The target, a Bacillus heme-degrading monooxygenase: MIIVNNQVRVEKGSADHLVKRFNKQGQVEFMEGFLGMEVWVTQQTTDYDEVTIHTRWNRKEDFVNWTKSQAFGDAHAHGKAKPEGLLKNKITYYEVQVTRPALQKKKA

The starting antibody Fv: VH: EVQLVESGGGLVQPGGSLRLSCAASGFTISSYIMSWVRQAPGKGLEWVSVIWPEGNTNYADSVKGRFTISRHNSKNTLYLQMNSLRAEDTAVYYCARDEPPDDVWGQGTTVTVSS VL: DIVMTQSPSFLSASVGDRVTITCRASQGGLYLFVAWYQQKPGKAPKLLIYANVFLRSGVPSRFSGSGSGTEFTLTISSLQPEDFATYYCQQYYYPRSYTFGQGTKLEIK

Here is the predicted structure of the unmutated complex.
Amino acid sequence: MIIVNNQVRVEKGSADHLVKRFNKQGQVEFMEGFLGMEVWVTQQTTDYDEVTIHTRWNRKEDFVNWTKSQAFGDAHAHGKAKPEGLLKNKITYYEVQVTRPALQKKKA
Amino acid sequence: EVQLVESGGGLVQPGGSLRLSCAASGFTISSYIMSWVRQAPGKGLEWVSVIWPEGNTNYADSVKGRFTISRHNSKNTLYLQMNSLRAEDTAVYYCARDEPPDDVWGQGTTVTVSS
Amino acid sequence: DIVMTQSPSFLSASVGDRVTITCRASQGGLYLFVAWYQQKPGKAPKLLIYANVFLRSGVPSRFSGSGSGTEFTLTISSLQPEDFATYYCQQYYYPRSYTFGQGTKLEIK
């Protein structure tokens, strides 16, 4: 399993616009190997807002195939590739080594 | 094994037309993103056109309106129809499969537009 | 279209040197990806790196890619005689294009 984080720095006050963009189902949910998406807002920044677009995939090839797909191109058309107030971003890949899922205690 | 073989290059006068072909073997062409890339003599690589499995296409600004990418699925062949040719279109034209895990390139076919 | 600018345009180096080639995009976006290609005279290009950092299968581990946003780097950690070639970066997506950098010719000193 691979995680792809796109850590996006935007002008202060602009995080809500970017978060709202992802608060709807898109086409990525139907892509082969997609395991989920979360959007994180970094707390306690002072001079900018920071939003992380977190996605999980079975394999790195599944993520790359999405970035080359029609679905990706359609989602980023009409100026959506460069959101308003974008300062910079960093894409980082993580290979998941260990997962410890939550368990429920059995009640006596 | 996976191969791409370009053909149809040649000498053509400005304003003329030419159709390039790219025969694919070892894979089904309609299942992959396919593109044309050209390289003028002594120059760098220039992307020309792309076709997606769904049939959508896109073109570089320099060829938009003059060139058309297409494919014939039963022949497993990619095409580039080039109209209104100009001296600047003189290049080696490569056909490429540009999806992971491995890109595949042909050896290229040469188009010369003589003024 | 986005312009990809490589530096340097020409590089002369010795076997064993660490070599760095930089590619800069004229504008950024949420997702801007770079592939790196090697081309030897008279031959078609060969993919080395995709999605900024991933090494194509069969490419020697001395090749690595890094960067995101608008600045991307190809590094050869210890130059070998067979690495004498021209290198191209290629951006993927903006908007749905595949623009190449102008190339970097690497010559063995």
């Amino acid at each position: 399993m691979i995680i792809v984080n796109n850590q996006v720095r935007v002008e202060k006050g602009s995080a809500d616009h970017l978060v709202k963009r992802f608060n709807k189902q898109g086409q990525v949910e139907f892509m082969e190997g997609f395991l989920g998406m979360e959007v994180w807002v970094t707390q306690q920044t002072t001079d900018y807002d920071e939003v992380t677009i977190h996605t999980r995939w079975n394999r790195k090839e599944d993520f790359v195939n999405w970035t080359k797909s029609q679905a990706f191109g359609d989602a980023h058309a009409h100026g959506k590739a460069k959101p308003e107030g974008l300062l910079k971003n960093k894409i980082t890949y993580y290979e998941v080594q260990v997962t410890r899922p939550a368990l429920q205690k059995k009640k006596a | 094994e996976v191969q791409l073989v370009e053909s149809g290059g040649g000498l053509v006068q400005p304003g003329g037309s030419l159709r390039l072909s790219c025969a694919a073997s070892g894979f089904t062409i309609s299942s992959y993103i396919m593109s044309w890339v050209r390289q003028a003599p002594g120059k760098g690589l220039e992307w020309v056109s792309v076709i997606w499995p769904e049939g959508n296409t896109n073109y570089a600004d320099s060829v938009k309106g003059r060139f058309t990418i297409s494919r014939h699925n039963s022949k497993n062949t990619l095409y580039l129809q080039m109209n209104s040719l100009r001296a600047e279109d003189t290049a080696v034209y490569y056909c490429a499969r540009d999806e992971p895990p491995d890109d595949v390139w042909g050896q290229g076919t040469t188009v010369t537009v003589s003024s | 279209d986005i312009v990809m600018t490589q530096s340097p345009s020409f590089l002369s180096a010795s076997v064993g040197d660490r070599v760095t080639i930089t590619c800069r995009a004229s504008q950024g976006g949420l997702y801007l990806f770079v592939a790196w290609y090697q081309q030897k005279p008279g031959k078609a290009p060969k993919l080395l790196i995709y999605a900024n950092v991933f090494l194509r299968s069969g490419v020697p581990s001395r090749f690595s890619g890094s960067g995101s946003g608008t600045e991307f780097t190809l590094t050869i950690s210890s130059l070998q005689p067979e690495d004498f070639a021209t290198y191209y970066c290629q951006q993927y997506y903006y908007p749905r294009s595949y623009t190449f950098g102008q190339g970097t010719k690497l010559e063995i000193k």

The site combined a helical stretch of the target from K60 to H76, a loop carrying A81, P83 and L86, and strands bearing N6, V8 and N89 to Y93. The light chain reached all these parts, while the heavy chain sat around V64, K68 and Q70. Antibody residues are marked H: or L: and numbered sequentially along each chain; target residues have no prefix. Every structure and binding outcome here was computed, and none was measured.

The first step combined L:F33→Y in CDR-L1 with L:V53→Y in CDR-L2. The phenylalanine had rested against F63, T67 and I91, and the valine against Y93. The result was a large predicted loss, and the starting design remained the current lead. The variant could not be placed reliably on the target. Both changes added bulk at existing contacts, so crowding was plausible, but the pair did not reveal which mattered.

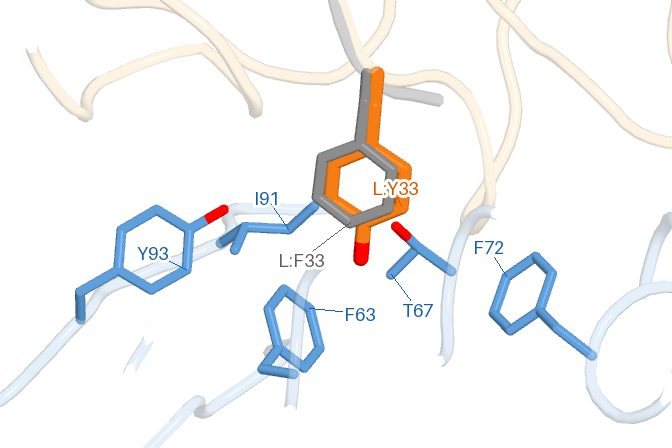
L:F33→Y near F63, T67 and I91, with the old side chain in gray, the new one in orange and target residues in blue. Each close-up shows one of several predicted models, with close polar atoms joined by dashes; the text follows the consensus of the predictions, so the two can differ.

Next came H:P100→D in CDR-H3 and L:L30→I in CDR-L1. The proline had lain against V64 and K68. The leucine had touched V8 and P83, its backbone hydrogen bonding to N6, N89 and the backbone of A81. This variant ranked worse. H:D100 traded the proline's contacts for a hydrogen bond to N65, and H:E99 formed a salt bridge with K68. L:I30 added contacts with L86 and N89 but lost the A81 bond. The new interactions apparently did not repay those given up.

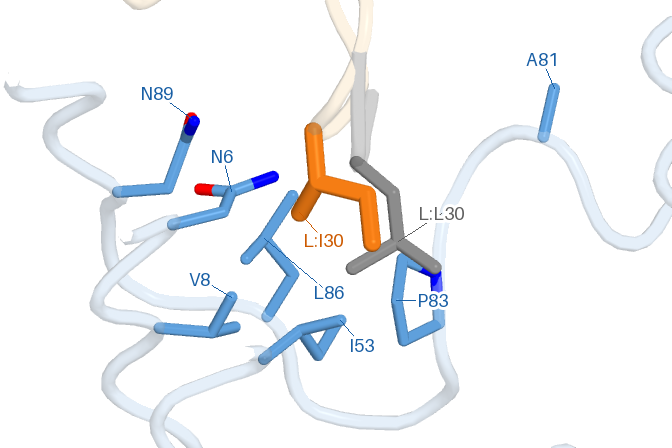
L:L30→I among N6, V8, A81, P83, L86 and N89.

L:G29→L put a side chain on a CDR-L1 position that had only grazed A81, K82, L86 and N89. It was expected to be a stronger binder and became the current lead. The leucine settled against A81. Covering that small nonpolar residue probably helped, and replacing glycine may also have steadied the loop.

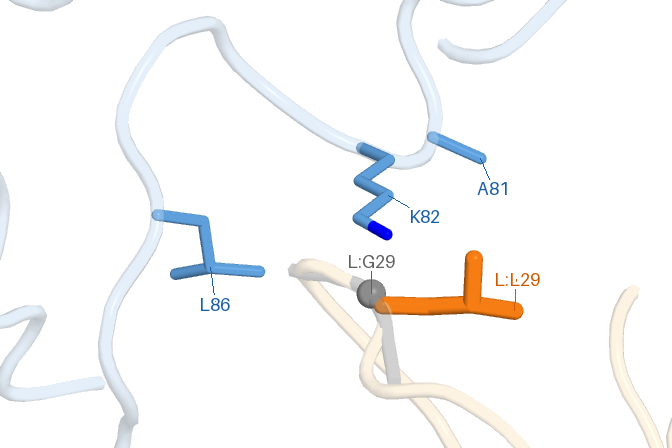
L:G29→L beside A81, K82 and L86.

The following step paired H:E99→K in CDR-H3 with L:Y92→N in CDR-L3. The glutamate had no lasting contact with the target, while the tyrosine leaned on K68. Together they gave a predicted gain, and both were carried forward. H:K99 hydrogen bonded to N65, L:N92 only brushed K68, and H:P100 lost its contact with V64. The long lysine's reach to a polar partner offered one explanation, though the credit could not be divided.

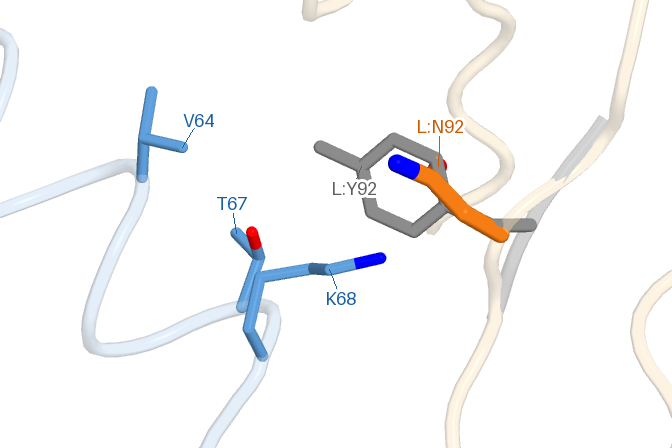
L:Y92→N near V64, T67 and K68.

H:K99→H then replaced that N65 partner, while L:Y50→D replaced a framework tyrosine lying against V64. Compared with the current lead, the design was expected to be a weaker binder. The shorter histidine scarcely reached N65. L:D50 made a salt bridge with K68, and L:F54 picked up V64. An exposed charge pair may have been a poor exchange for the hydrogen bond and the tyrosine's cover of V64.

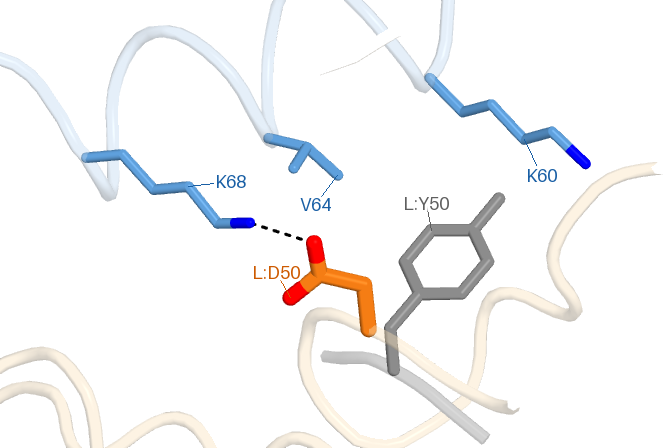
L:Y50→D with K60, V64 and K68.

Another step joined L:Y31→H to L:Y50→Q. The CDR-L1 tyrosine had nestled among N6, W66, F72, H76 and I91, and the framework one had covered V64. The variant ranked far worse, and no trustworthy complex emerged. Both changes put smaller polar side chains against largely nonpolar surfaces, which probably removed too much hydrophobic contact.

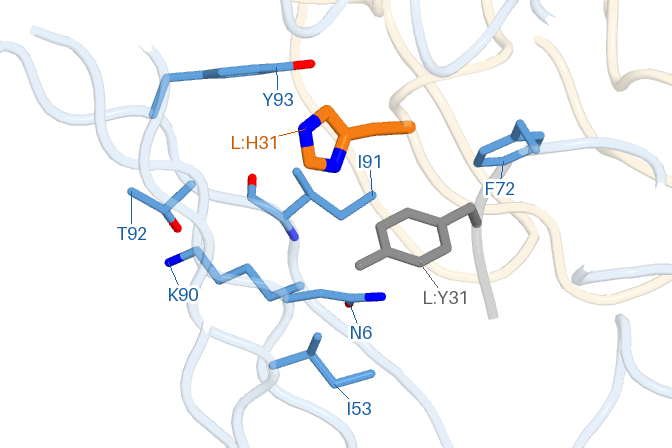
L:Y31→H near N6, F72 and I91, with the variant overlaid on the earlier design's pose.

L:F33→Y was then tried alone, adding a hydroxyl to the ring that met F63, T67 and I91. Predicted binding was essentially unchanged, and the current lead stayed. The tyrosine touched and hydrogen bonded to T67 but let go of F63 and I91. L:Y31 took up F63, while L:S68 lost its packing with I91 and L:P95 left G73. These exchanges seemed to cancel. That cast suspicion on L:V53→Y in the first step, although the background had since changed.

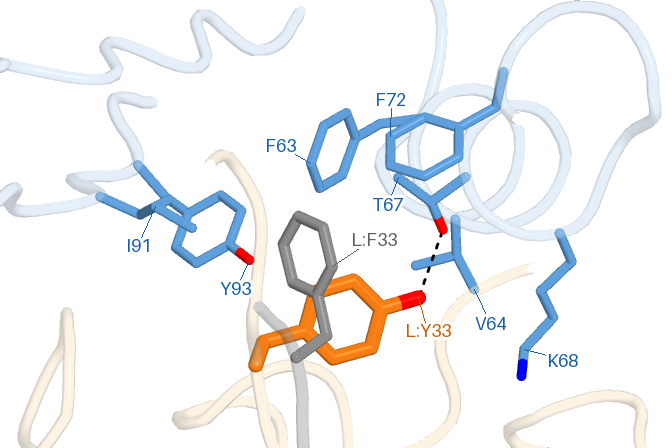
L:F33→Y with F63, T67 and I91 among the surrounding residues.

The next changes were L:L29→F, at the contact with A81, and L:N92→R, where asparagine had skimmed K68. A predicted loss followed. The phenylalanine spanned A81 and K82, and L:Y93 gained a hydrogen bond to the H76 backbone, while L:P95 lost G73. The arginine brought its positive charge near that of K68. Repulsion was a likely cost, though the larger ring at L:29 could also have contributed.

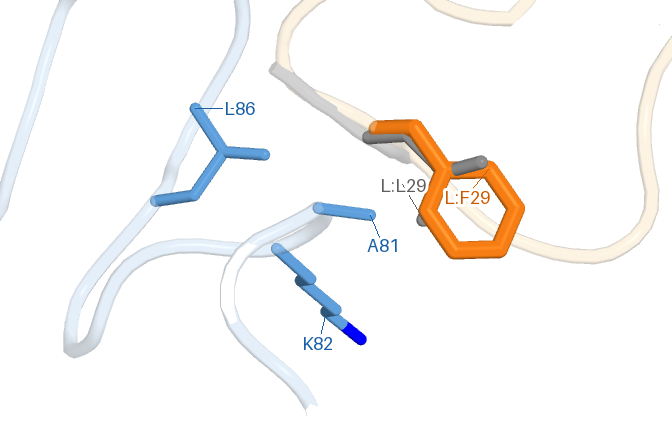
L:L29→F beside A81, K82 and L86.

In CDR-L3, L:P95→G removed a proline that touched G73, and L:S97→P replaced a serine with no consistent target contact. The pair ranked better and became the current lead. Neither new residue held a contact, but L:Y93 hydrogen bonded to the H76 backbone and L:Y94 gained K68 and F72, while L:Y31 lost I91. Glycine frees a backbone and proline restricts it, so the pair probably reshaped the loop to present its tyrosines better.

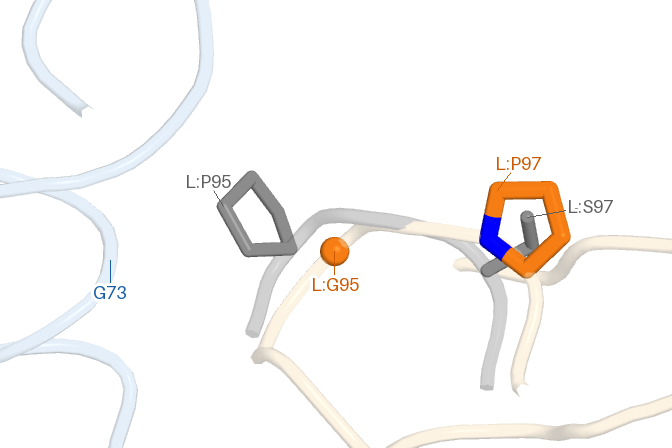
L:P95→G and L:S97→P, with G73 of the target.

L:F33→L exchanged the ring against F63, T67 and I91 for an aliphatic side chain. The design ranked about level with the current lead and was not adopted. Leucine kept F63 and T67 but not I91, and L:Y31 gained F63. The position seemed to need hydrophobic bulk more than aromaticity.

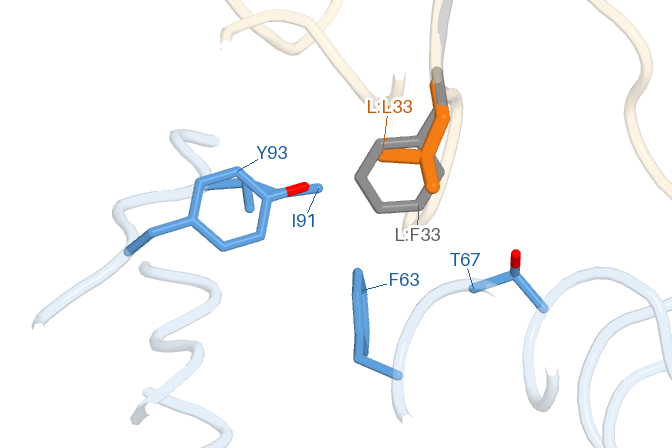
L:F33→L against F63, T67, I91 and Y93.

H:P101→H in CDR-H3 came with L:A51→Y in CDR-L2. The proline had made only a glancing contact with E61, and the alanine's backbone had hydrogen bonded to the target's Y93. This was expected to be a much weaker binder, with no dependable binding geometry. A tyrosine may not have fitted where the backbone approached the target so closely, or losing proline may have disturbed CDR-H3.

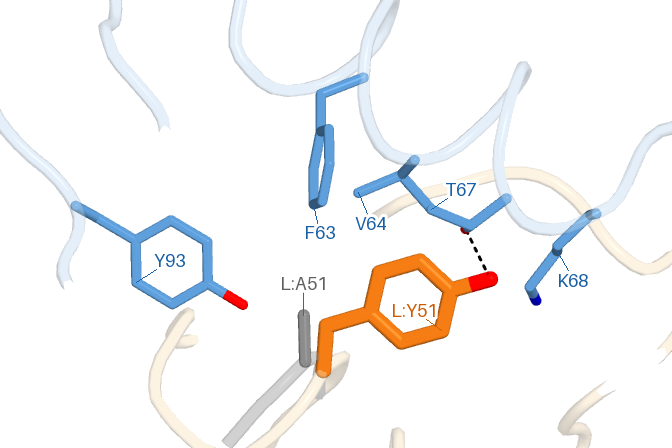
L:A51→Y near F63, V64, T67, K68 and Y93.

Then H:I33→L altered a CDR-H1 contact with K68, and L:L29→G removed the side chain resting on A81. The predicted loss was large, and the complex was too uncertain to read contacts from. Undoing the earlier gain at L:29 plausibly accounted for some of it, but the differently branched side chain at H:33 may have added to the cost.

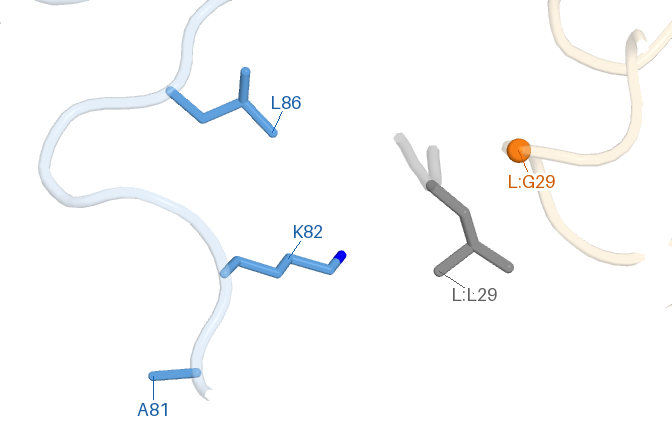
L:L29→G beside A81, K82 and L86.

L:G28→E changed a single CDR-L1 residue that had lightly touched K82 and L86. It ranked far worse, and no convincing placement was found. The faint original contacts did not explain this. The loop may have needed a backbone shape that glycine adopts more easily than other residues.

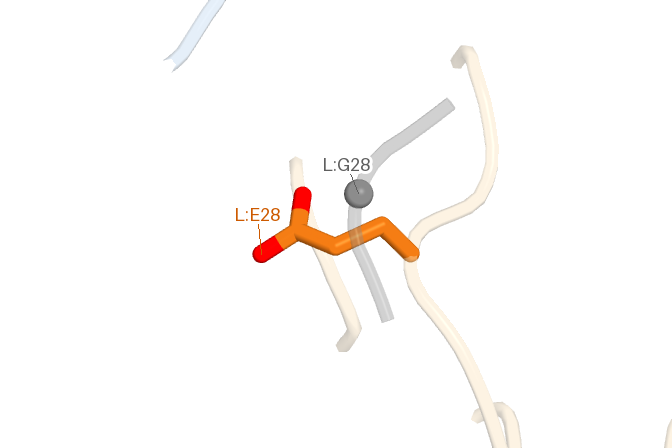
L:G28→E, with no target residue close enough to be drawn.

L:Y31→F and L:F33→Y moved a hydroxyl from one CDR-L1 ring to another. The tyrosine had touched N6, W66, F72 and H76, and the phenylalanine F63, T67 and I91. The outcome was a large predicted loss. L:Y33 kept its position's contacts, but L:F31 lost W66. L:Y94 also left K68 and F72, and H:E54 left Q70, although H:W52 and H:N56 gained hydrogen bonds to the K68 backbone and Q70, respectively. Since L:F33→Y alone had been neutral in an earlier lead, the missing L:Y31 hydroxyl was the likelier cause.

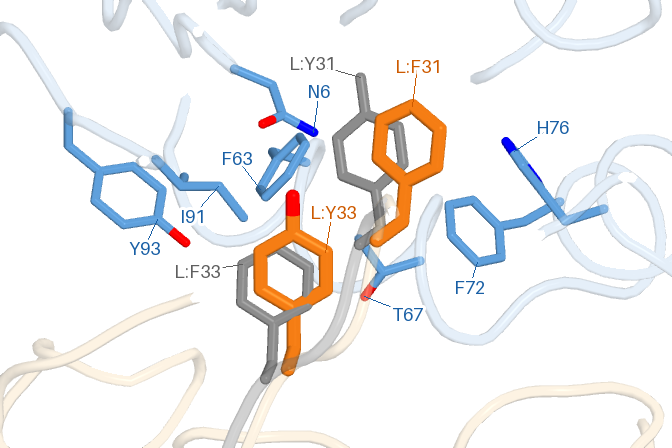
L:Y31→F and L:F33→Y among N6, F63, T67, F72, H76 and I91.

L:G28→Y was combined with L:L30→V. The glycine had grazed K82 and L86; the leucine had touched V8, I53 and P83, with backbone bonds to N6, N89 and A81. The variant was expected to be a far weaker binder. L:Y28 met L86 and K88 and hydrogen bonded to N89, but L:V30 lay against L86 and N89 and retained only the N89 bond. L:A51 and framework L:S68 lost their bonds to the target's Y93 and I91, despite added heavy-chain contacts with E61, V64 and K68. The light chain appeared to have slipped from its seat, perhaps through a shorter anchor, an altered loop, or both.

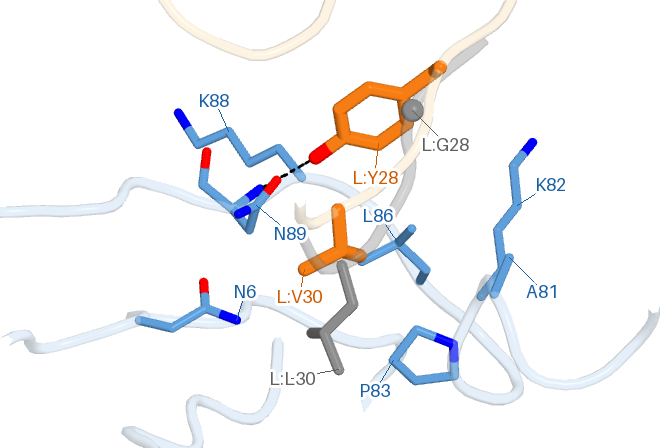
L:L30→V and L:G28→Y near N6, P83, L86, K88 and N89.

H:K99→S was tested with L:Y93→R. The lysine had hydrogen bonded to N65, and the CDR-L3 tyrosine had lain against F72, H76 and A81 while bonding to the H76 backbone. This design ranked far worse. Serine made no stable contact, and arginine kept only F72. L:Y94 lost F72 and H:E54 lost Q70, though H:W52, L:Y31 and L:S68 gained contacts. Serine was probably too short for N65, and arginine a poor substitute for a ring on this patch.

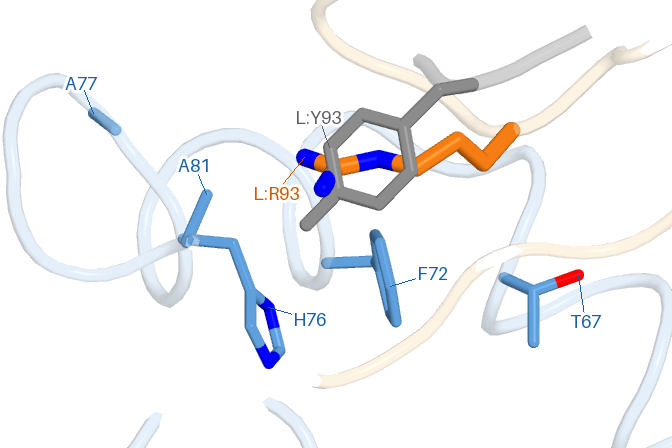
L:Y93→R near F72, H76, A77 and A81.

The best design overall carried H:E99→K, L:G29→L, L:Y92→N, L:P95→G and L:S97→P. It was expected to be a much stronger binder than the start, and its interface was modelled with confidence.

Its sequence: VH: EVQLVESGGGLVQPGGSLRLSCAASGFTISSYIMSWVRQAPGKGLEWVSVIWPEGNTNYADSVKGRFTISRHNSKNTLYLQMNSLRAEDTAVYYCARDKPPDDVWGQGTTVTVSS VL: DIVMTQSPSFLSASVGDRVTITCRASQGLLYLFVAWYQQKPGKAPKLLIYANVFLRSGVPSRFSGSGSGTEFTLTISSLQPEDFATYYCQQNYYGRPYTFGQGTKLEIK

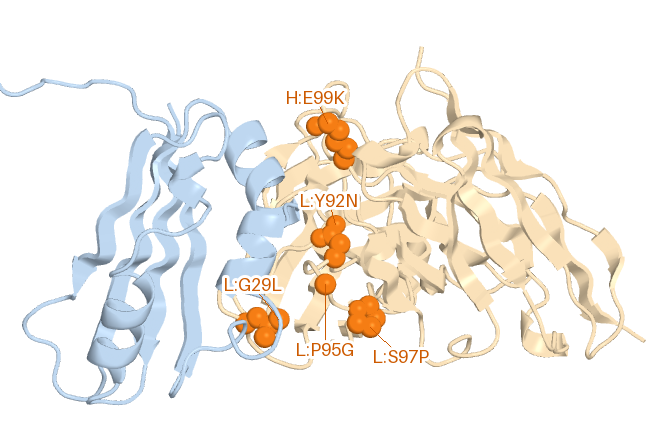
The final complex, with the target in pale blue, the binder in pale orange and side chains differing from the start as orange spheres.

For this target, the predictions favored an interface centered on CDR-L1: glycine at L:28, leucine at L:29 against A81, and leucine at L:30 against V8, I53 and P83 with its backbone bonds intact. They favored tyrosine at L:31 among N6, W66, F72 and H76, while L:33 accepted phenylalanine, leucine or tyrosine beside T67. In CDR-L3 they favored tyrosines at L:93 and L:94 over F72 and its neighbors, apparently positioned by L:G95 and L:P97. The preferred design also had H:K99 reaching N65, neutral L:N92 near K68, L:Y50 covering V64, and compact L:A51 and L:V53 beside the target's Y93.

The clearest thing to avoid was glutamate at L:28. Paired changes also argued, less directly, against β-branched residues at L:30, replacing L:Y31 or L:Y93, shortening H:K99, bulky rings at L:51 or L:53, and positive charge at L:92. Extra salt bridges to K68 did not bring a predicted gain when existing packing and hydrogen bonds were lost alongside them.